A nanobody against a DUF3489 domain-containing protein

The target was a DUF3489 domain-containing protein from Alphaproteobacteria, possibly a single domain of it. Its binding site combined helices and loops, with nonpolar side chains set among charged ones.

Target sequence: MAKAAKTTNPETLAKEDAPTPKGPRVTKQQIMIDMLSRPEGATIEELAEATQWLGHTVRGAMSGALKKKLGLTITSEKEDPRGRVYRLT

Starting nanobody (VHH) sequence: QVQLVESGGGVVQPGRSLRLSCAASGSTSGILVMGWYRQAPGKQRELVASIYWGVGIANYADSVKGRFTISRDNSKNTMYLQMNSLKPEDTAVYYCYARDSDGDDPDYEEFYDYWGQGTQVTVSS

This is the structural model for those sequences.
């Protein structure tokens, strides 16, 4: 027993499956890389908000996916009032 | 599910401005990124601008940097594209795009992509 979406009309929906877009695919990992690559860097809180991960998940992704798997070097400094700011080198 | 409603397209002379809007509705709490793509006749769809929804960081294609500005209003779940100094080569159908995220396992990311119906922008004398 299938549930049709509420949309107006099946023909309207069936016409256009969006073509696959050209360009970079946006993953949570790529969002972290992009934020850490900027001169302003990112705090754990900012990364968590951007990825919708908890802070400990963000830390795990930095150590696992970014540092170990991709071999990226991440540094950090305390920068008042923002807090500890992480950056890729 | 996320629904995207675009507005603001039209026909304008070169050098003029347009502002596109895209309102997101439905289950929007998981939106990770929103953006604008465009497709000109005979060309592939290309990224114009995107914005990371939680932090407001914007990205632009080289061809529009300095002329276009993407912005967001999170309280209205609405994204905007301010297009200044329009050129004939900006003529295209502009599509609103959103990527929704499901799950918080960094080793297994799963995404849902949503597209608007498109709005025509025509820049011609």
């Amino acid at each position: 027993m299938a549930k049709a979406a509420k949309t107006t009309n099946p023909e309207t929906l069936a016409k256009e499956d969006a073509p696959t877009p050209k360009g970079p695919r946006v993953t949570k990992q790529q969002i972290m890389i992009d934020m850490l690559s900027r001169p302003e860097g990112a705090t754990i809180e900012e990364l968590a908000e951007a990825t919708q991960w908890l802070g400990h998940t963000v830390r795990g992704a930095m150590s696992g996916a970014l540092k170990k798997k991709l071999g990226l070097t991440i540094t950090s400094e305390k920068e008042d009032p923002r807090g500890r700011v992480y950056r890729l080198t | 599910q996320v629904q995207l409603v675009e507005s603001g397209g039209g026909v304008v002379q070169p050098g003029r401005s347009l502002r596109l809007s895209c309102a997101a509705s439905g289950s929007t709490s998981g939106i990770l990124v929103m953006g604008w793509y465009r497709q000109a006749p005979g060309k592939q769809r290309e990224l114009v601008a995107s914005i990371y929804w939680g932090v407001g960081i914007a990205n632009y294609a080289d061809s529009v940097k300095g002329r276009f500005t993407i912005s967001r209003d999170n309280s209205k779940n609405t994204m905007y594209l301010q297009m200044n100094s329009l050129k004939p080569e900006d003529t295209a159908v502009y599509y609103c795009y959103a990527r929704d995220s499901d799950g918080d396992d960094p080793d297994y990311e799963e995404f849902y992509d949503y597209w608007g119906q498109g709005t025509q922008v025509t820049v011609s004398s």

All structures and binding effects described here were computed, not measured. Residues are numbered sequentially along each chain, not by an antibody scheme. Every substitution was made in the binder, on the best design so far.

The first variant, Y52M+I57E, was predicted to bind much more weakly than the starting design. In CDR2, Y52 had lain against target V26, I31 and D34, hydrogen bonding to D34, while I57 had met target M35 and R38. The variant could not be placed reliably. Methionine lacks the tyrosine hydroxyl, and glutamate would bring charge to a partly nonpolar patch, so either may have hurt.

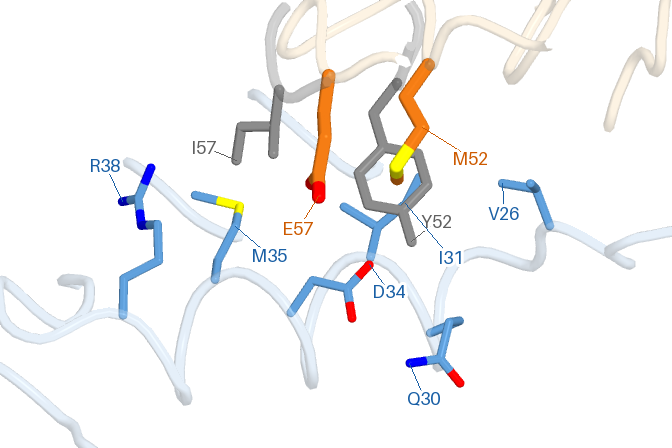
Y52M+I57E beside target V26, I31, D34, M35 and R38, with old side chains gray, new ones orange and target residues blue. These views use one predicted model apiece and draw its polar contacts as dashes; a bond that most other predictions lack is treated as absent in the text.

S101D+F111H came out far behind the starting design in the prediction. In CDR3, S101 had hydrogen bonded to target K28, and F111 had rested on target T27. No dependable pose emerged. Aspartate might seem a natural partner for lysine, but any benefit was not evident alongside a smaller, more polar ring at 111.

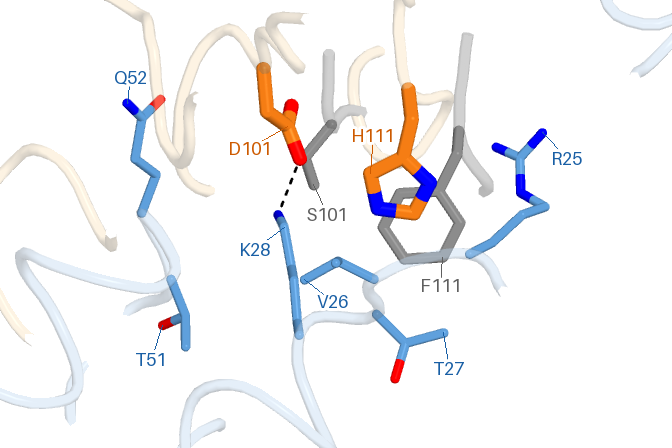
S101D+F111H near target T27, K28 and Q52.

Predicted binding was much weaker with V33E+E109P. V33 in CDR1 had touched target V26, and E109 in CDR3 had lain along target K28, hydrogen bonding to its backbone. The new arrangement was uncertain. Plausible costs were a charge against a nonpolar valine and the exchange of a hydrogen-bonding side chain for a rigid proline.

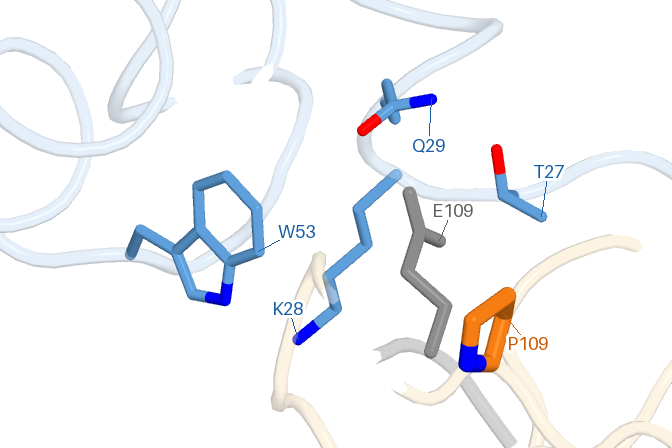
E109P with target T27, K28, Q29 and W53.

D104L+D105E was predicted to bind more weakly. In CDR3, D104 had sat against target W53, whereas leucine only grazed target Q52, W53 and T57. Position 105 stayed peripheral. The binder shifted, bringing its Y37 and Y97 against target P24, but a more hydrophobic side chain had made no closer contact with the tryptophan.

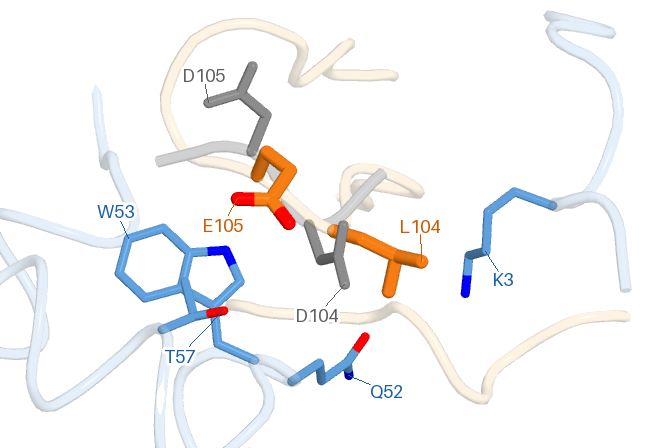
D104L+D105E near target Q52, W53 and T57.

The prediction put Y52S+V55P behind the starting design. Serine removed the ring that had spanned target V26, I31 and D34, and was probably too short to keep the bond to D34. Binder V55, also in CDR2, had contacted target M35 and A50. The modelled complex was unreliable, and the pair did not reveal what proline did alone.

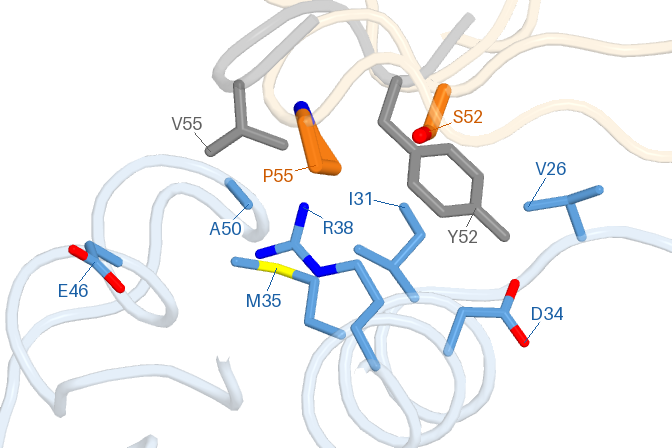
Y52S+V55P among target V26, I31, D34, M35 and A50.

G30H+E110Y was predicted to bind more tightly and became the best design so far. In CDR1, glycine had hardly reached target Q52, but histidine hydrogen bonded to it. In CDR3, E110 had lacked a steady partner, and tyrosine only brushed target A4. The pose shifted, and binder P106 gained contact with target A61. Pairing an imidazole with the glutamine amide may have helped, although neither substitution was tested alone.

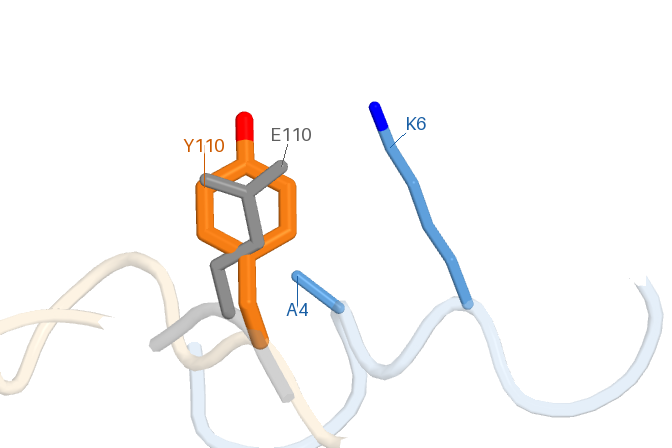
E110Y beside target A4 and K6.

Against this new design, L32I+Y52W came out far behind in the prediction. L32 in CDR1 had contacted target K28, T51 and Q52, and binder Y52 had retained its bond to target D34. No trustworthy placement was found. Both changes look conservative, but isoleucine branches nearer the backbone, and tryptophan is bulkier than tyrosine and has no hydroxyl, so either could have spoiled the fit.

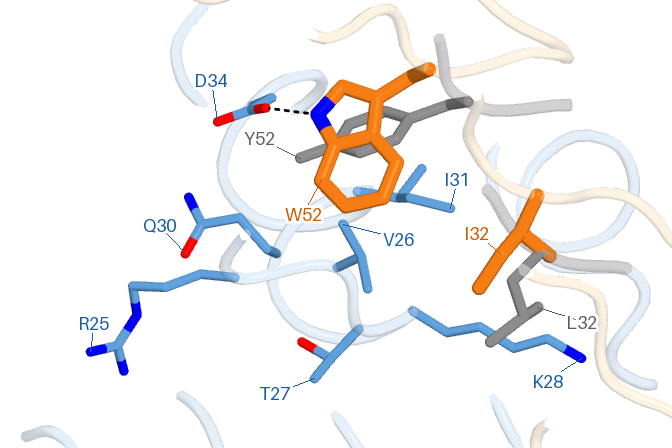
L32I+Y52W near target V26, K28, I31 and D34.

E109V+F111I was predicted to bind much more weakly. Binder E109 had hydrogen bonded to the backbone of target K28 and Q29 and made a main-chain bond with target A5, while binder F111 had covered target T27. The variant's pose was unresolved. Valine has no side-chain acceptor and isoleucine no flat ring, which probably loosened the hold on this stretch.

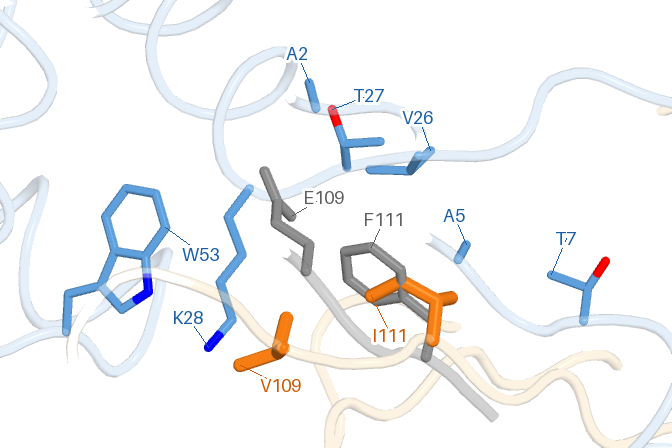
E109V+F111I laid onto the earlier design's pose, with target A5, T27 and K28.

With D107F+D113Q, the design fell far behind in the prediction. In CDR3, D107 had formed a salt bridge with target K69, whereas D113 had no consistent contact. The model gave no reliable new contacts. Phenylalanine cannot form that bridge, which suggests one cost, though an effect of D113Q could not be excluded.

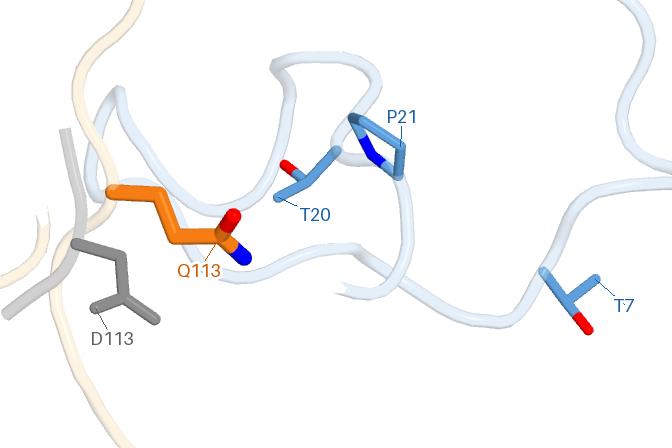
D113Q with target T7, T20 and P21.

Much weaker binding was also predicted for D107F+E109I. This pair removed the carboxylate that had bridged to target K69 and the one that had engaged the backbone of target K28 and Q29. The variant had no dependable pose, but nonpolar side chains would be poor partners for those charged and polar groups.

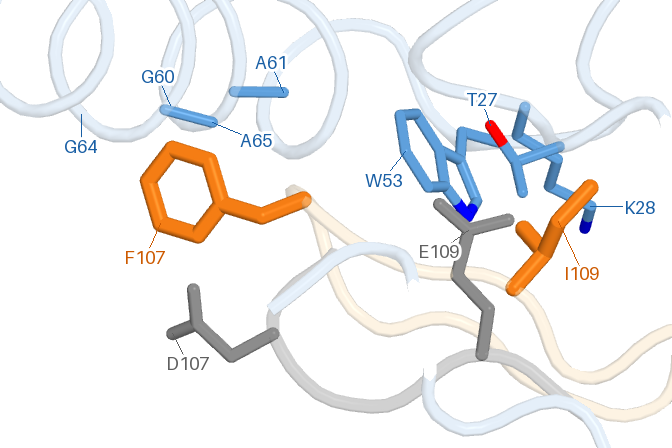
D107F+E109I superimposed on the earlier design's pose, near target K28, W53, A61 and A65.

H30Y+S101W finished far behind in the prediction. Binder H30 had hydrogen bonded to target Q52, and binder S101 had by now only skimmed target K28 and Q52. Where the new rings would sit remained uncertain. They may have crowded the site, since light contact need not mean spare room.

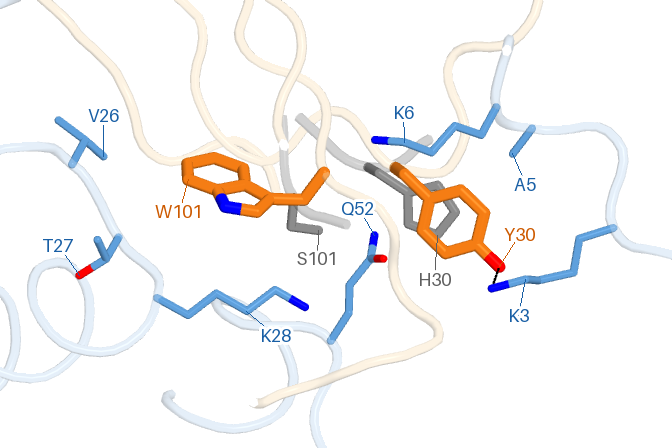
H30Y+S101W around target K28 and Q52.

V55P+F111Y came out ahead in the prediction, and both substitutions were carried forward. Proline kept valine's nonpolar contacts with target M35 and A50. Tyrosine stayed on target T27 and also reached target K28, hydrogen bonding to its backbone, a plausible benefit of the added hydroxyl. As the pose shifted, binder D104 engaged target L54 and binder E109 met target W53. Binder I31 lost its bond to target Q52, and E109 its bonds to the target backbone at K28 and Q29. Proline's presence here suggested that serine had been the liability in Y52S+V55P.

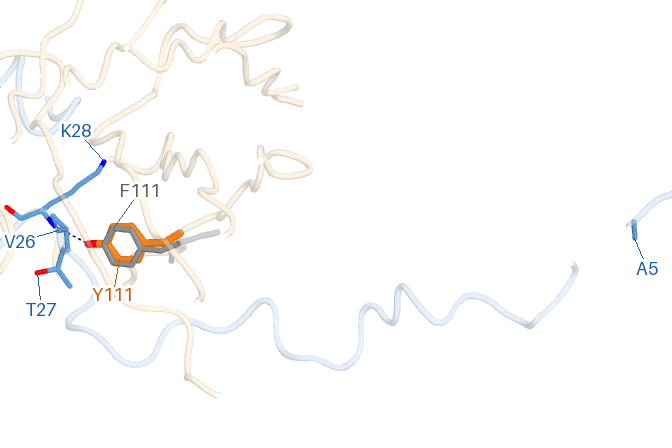
F111Y beside target V26, T27 and K28.

Y52R+D104K was predicted to bind much more weakly than that design. Binder Y52 had occupied the patch of target V26, I31 and D34. Binder D104 had nestled against target W53, L54 and T57, hydrogen bonding to T57 and the L54 backbone. The new complex was poorly defined. Lysine cannot accept hydrogen bonds as aspartate does, and arginine, despite the nearby acid, may have been a poor replacement for a ring.

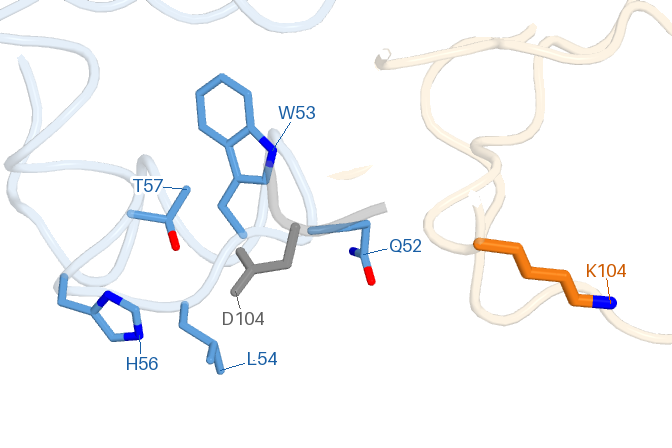
D104K laid onto the earlier design's pose, with target W53, L54 and T57.

The prediction placed G103P+Y111W far behind. In CDR3, the G103 backbone had hydrogen bonded to target K28, and Y111 had bonded to that lysine's backbone. No reliable pose was obtained. Proline may have forbidden a loop shape open to glycine, while tryptophan traded the hydroxyl for extra bulk.

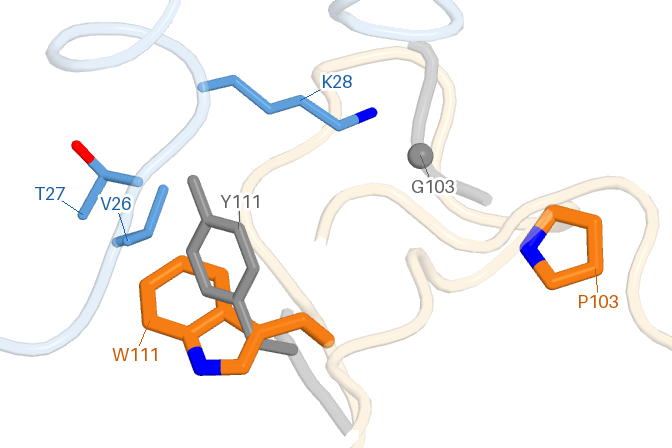
G103P+Y111W overlaid on the earlier design's pose, beside target V26, T27 and K28.

Tighter binding was predicted for L32F+Y108W, which became the best design so far. Binder L32 had contacted target K28 and T51, whereas phenylalanine lay against target K28 and I31. In CDR3, position 108 went from no steady contact to a glancing one with target K3. In the shifted pose, the backbones of binder S29 and I31 bonded to target Q52, while binder G103 lost its bond to target K28 and binder D104 left target L54. The larger ring at 32 may have filled a nonpolar patch better, but its contribution was not isolated.

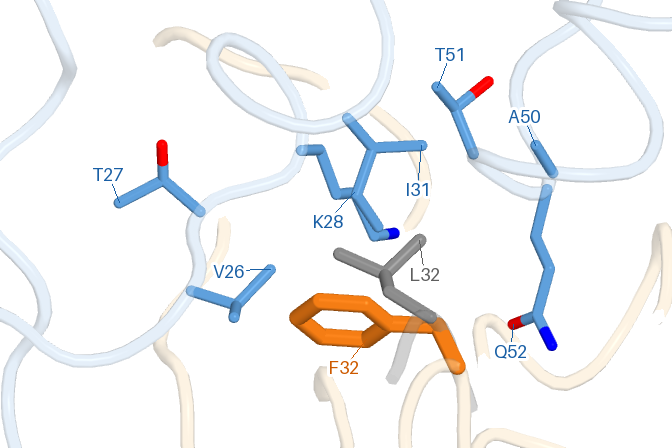
L32F among target K28, I31, T51 and Q52.

G54A+Y112R came out behind in the prediction. In CDR2, alanine turned a faint contact with target E49 into packing against target E49 and A50. In CDR3, Y112 had rested on target T8, but arginine found no lasting partner. The binder moved and gained hydrogen bonds elsewhere, yet its Y37 lost packing with target P21 and its Y111 with target K28. The lost aromatic contacts may have outweighed the gains.

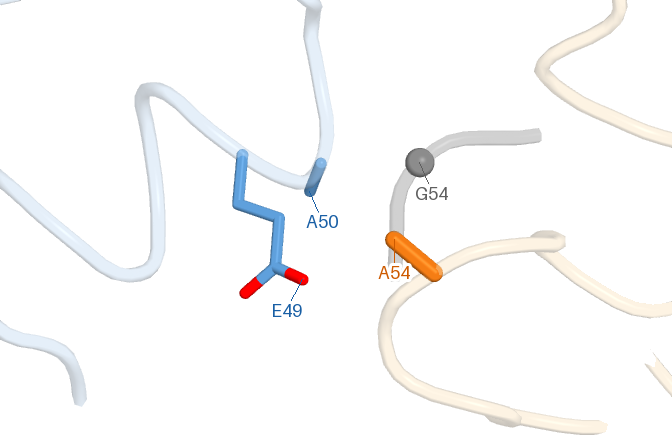
G54A beside target E49 and A50.

S29R+D113S was predicted to bind much more weakly. Position 29 in CDR1 kept its backbone bond to target Q52. Binder D113 had by now formed a salt bridge with target R25, whereas serine merely grazed target D17. The pose shifted, separating the like charges of binder R99 and target R25. The lost bridge was the clearest apparent cost, though arginine at 29 may also have contributed.

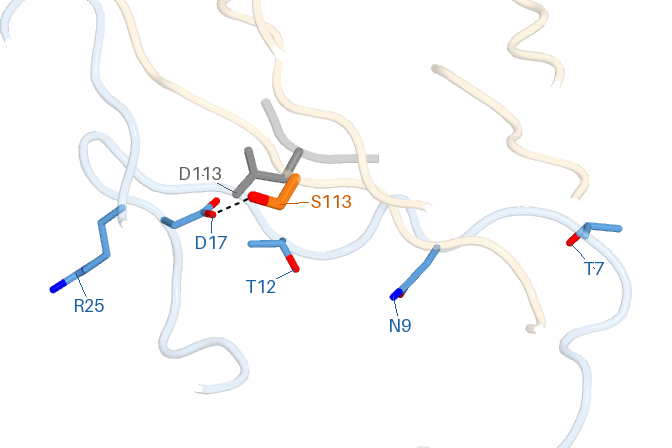
D113S with target D17 and R25.

For Y52L+D104H, predicted binding was weaker. Leucine retained contact with target I31 but lost target V26 and D34, including the hydrogen bond. Histidine only brushed target W53, where aspartate had sat closely. Binder P55 lost target M35 and binder I57 lost target R38, despite new contacts elsewhere. Leucine thus appeared to reproduce only part of tyrosine's role.

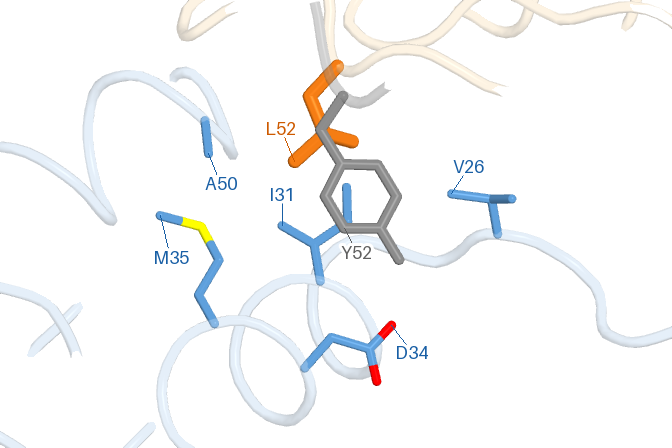
Y52L near target V26, I31, D34 and M35.

Y110E+Y111F, which restored two starting residues, came out behind in the prediction. Glutamate kept tyrosine's contact with target K6 and added a salt bridge. Phenylalanine stayed on target T27 and gained a main-chain bond with target T7, but lost both packing and hydrogen bonding at target K28. In the shifted pose, binder G103 and D104 gained bonds to target W53 and L54, while binder E109 lost its salt bridge to K28 and its bond to W53. The contacts around K28 may have been worth more than their replacements.

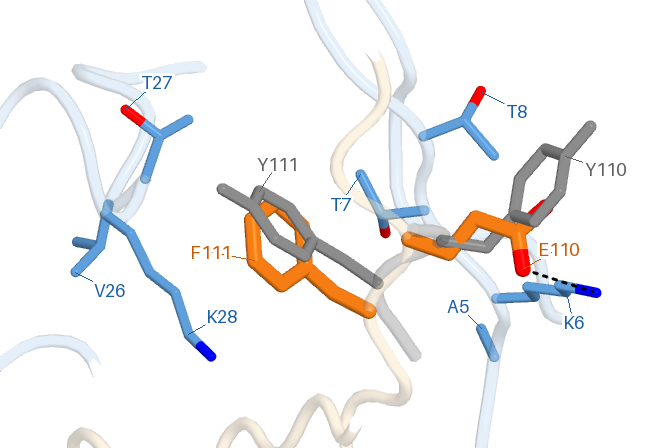
Y110E+Y111F with target K6, T7, T27 and K28.

The best design overall carried G30H+L32F+V55P+Y108W+E110Y+F111Y and was predicted to bind much more tightly than the starting nanobody, with a confidently modelled interface.

Final sequence: QVQLVESGGGVVQPGRSLRLSCAASGSTSHIFVMGWYRQAPGKQRELVASIYWGPGIANYADSVKGRFTISRDNSKNTMYLQMNSLKPEDTAVYYCYARDSDGDDPDWEYYYDYWGQGTQVTVSS

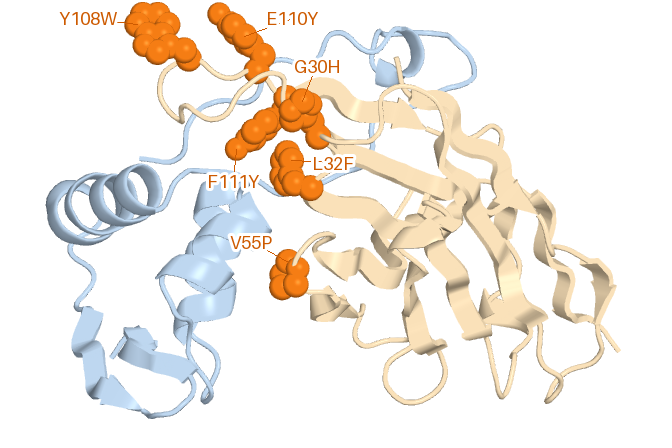
The final complex, with the target pale blue, the binder pale orange and side chains that differ from the start as orange spheres.

The predictions favored a binder that covered the target from R25 to R38 with nonpolar surfaces and well-placed polar groups. Tyrosine suited binder position 52, spanning target V26 and I31 and bonding to D34, and position 111, covering target T27 and bonding to the K28 backbone. Nonpolar binder residues F32, V33, P55 and I57 completed the cover over target V26, I31, M35 and A50. At the edges, the CDR1 backbone bonded to target Q52, binder Y110 and Y112 met target K6 and T8, and framework Y37 and W115 met target P21. Binder H30 and W108 arrived in favorable pairs, but the final contacts did not explain their value.

The predictions also favored keeping several acidic residues in CDR3: E109 against target K28 and W53, D113 against target R25, D104 against target W53, and D107, which had bridged to target K69 in an earlier pose. They disfavored variants that replaced those acids or binder Y52, put histidine, isoleucine or tryptophan at 111, introduced proline at 103 or 109, or placed charge at 33, 57 or 112. Because substitutions came in pairs, each preference remains an inference, best supported at binder positions 52, 104, 109 and 111, where several variants agreed.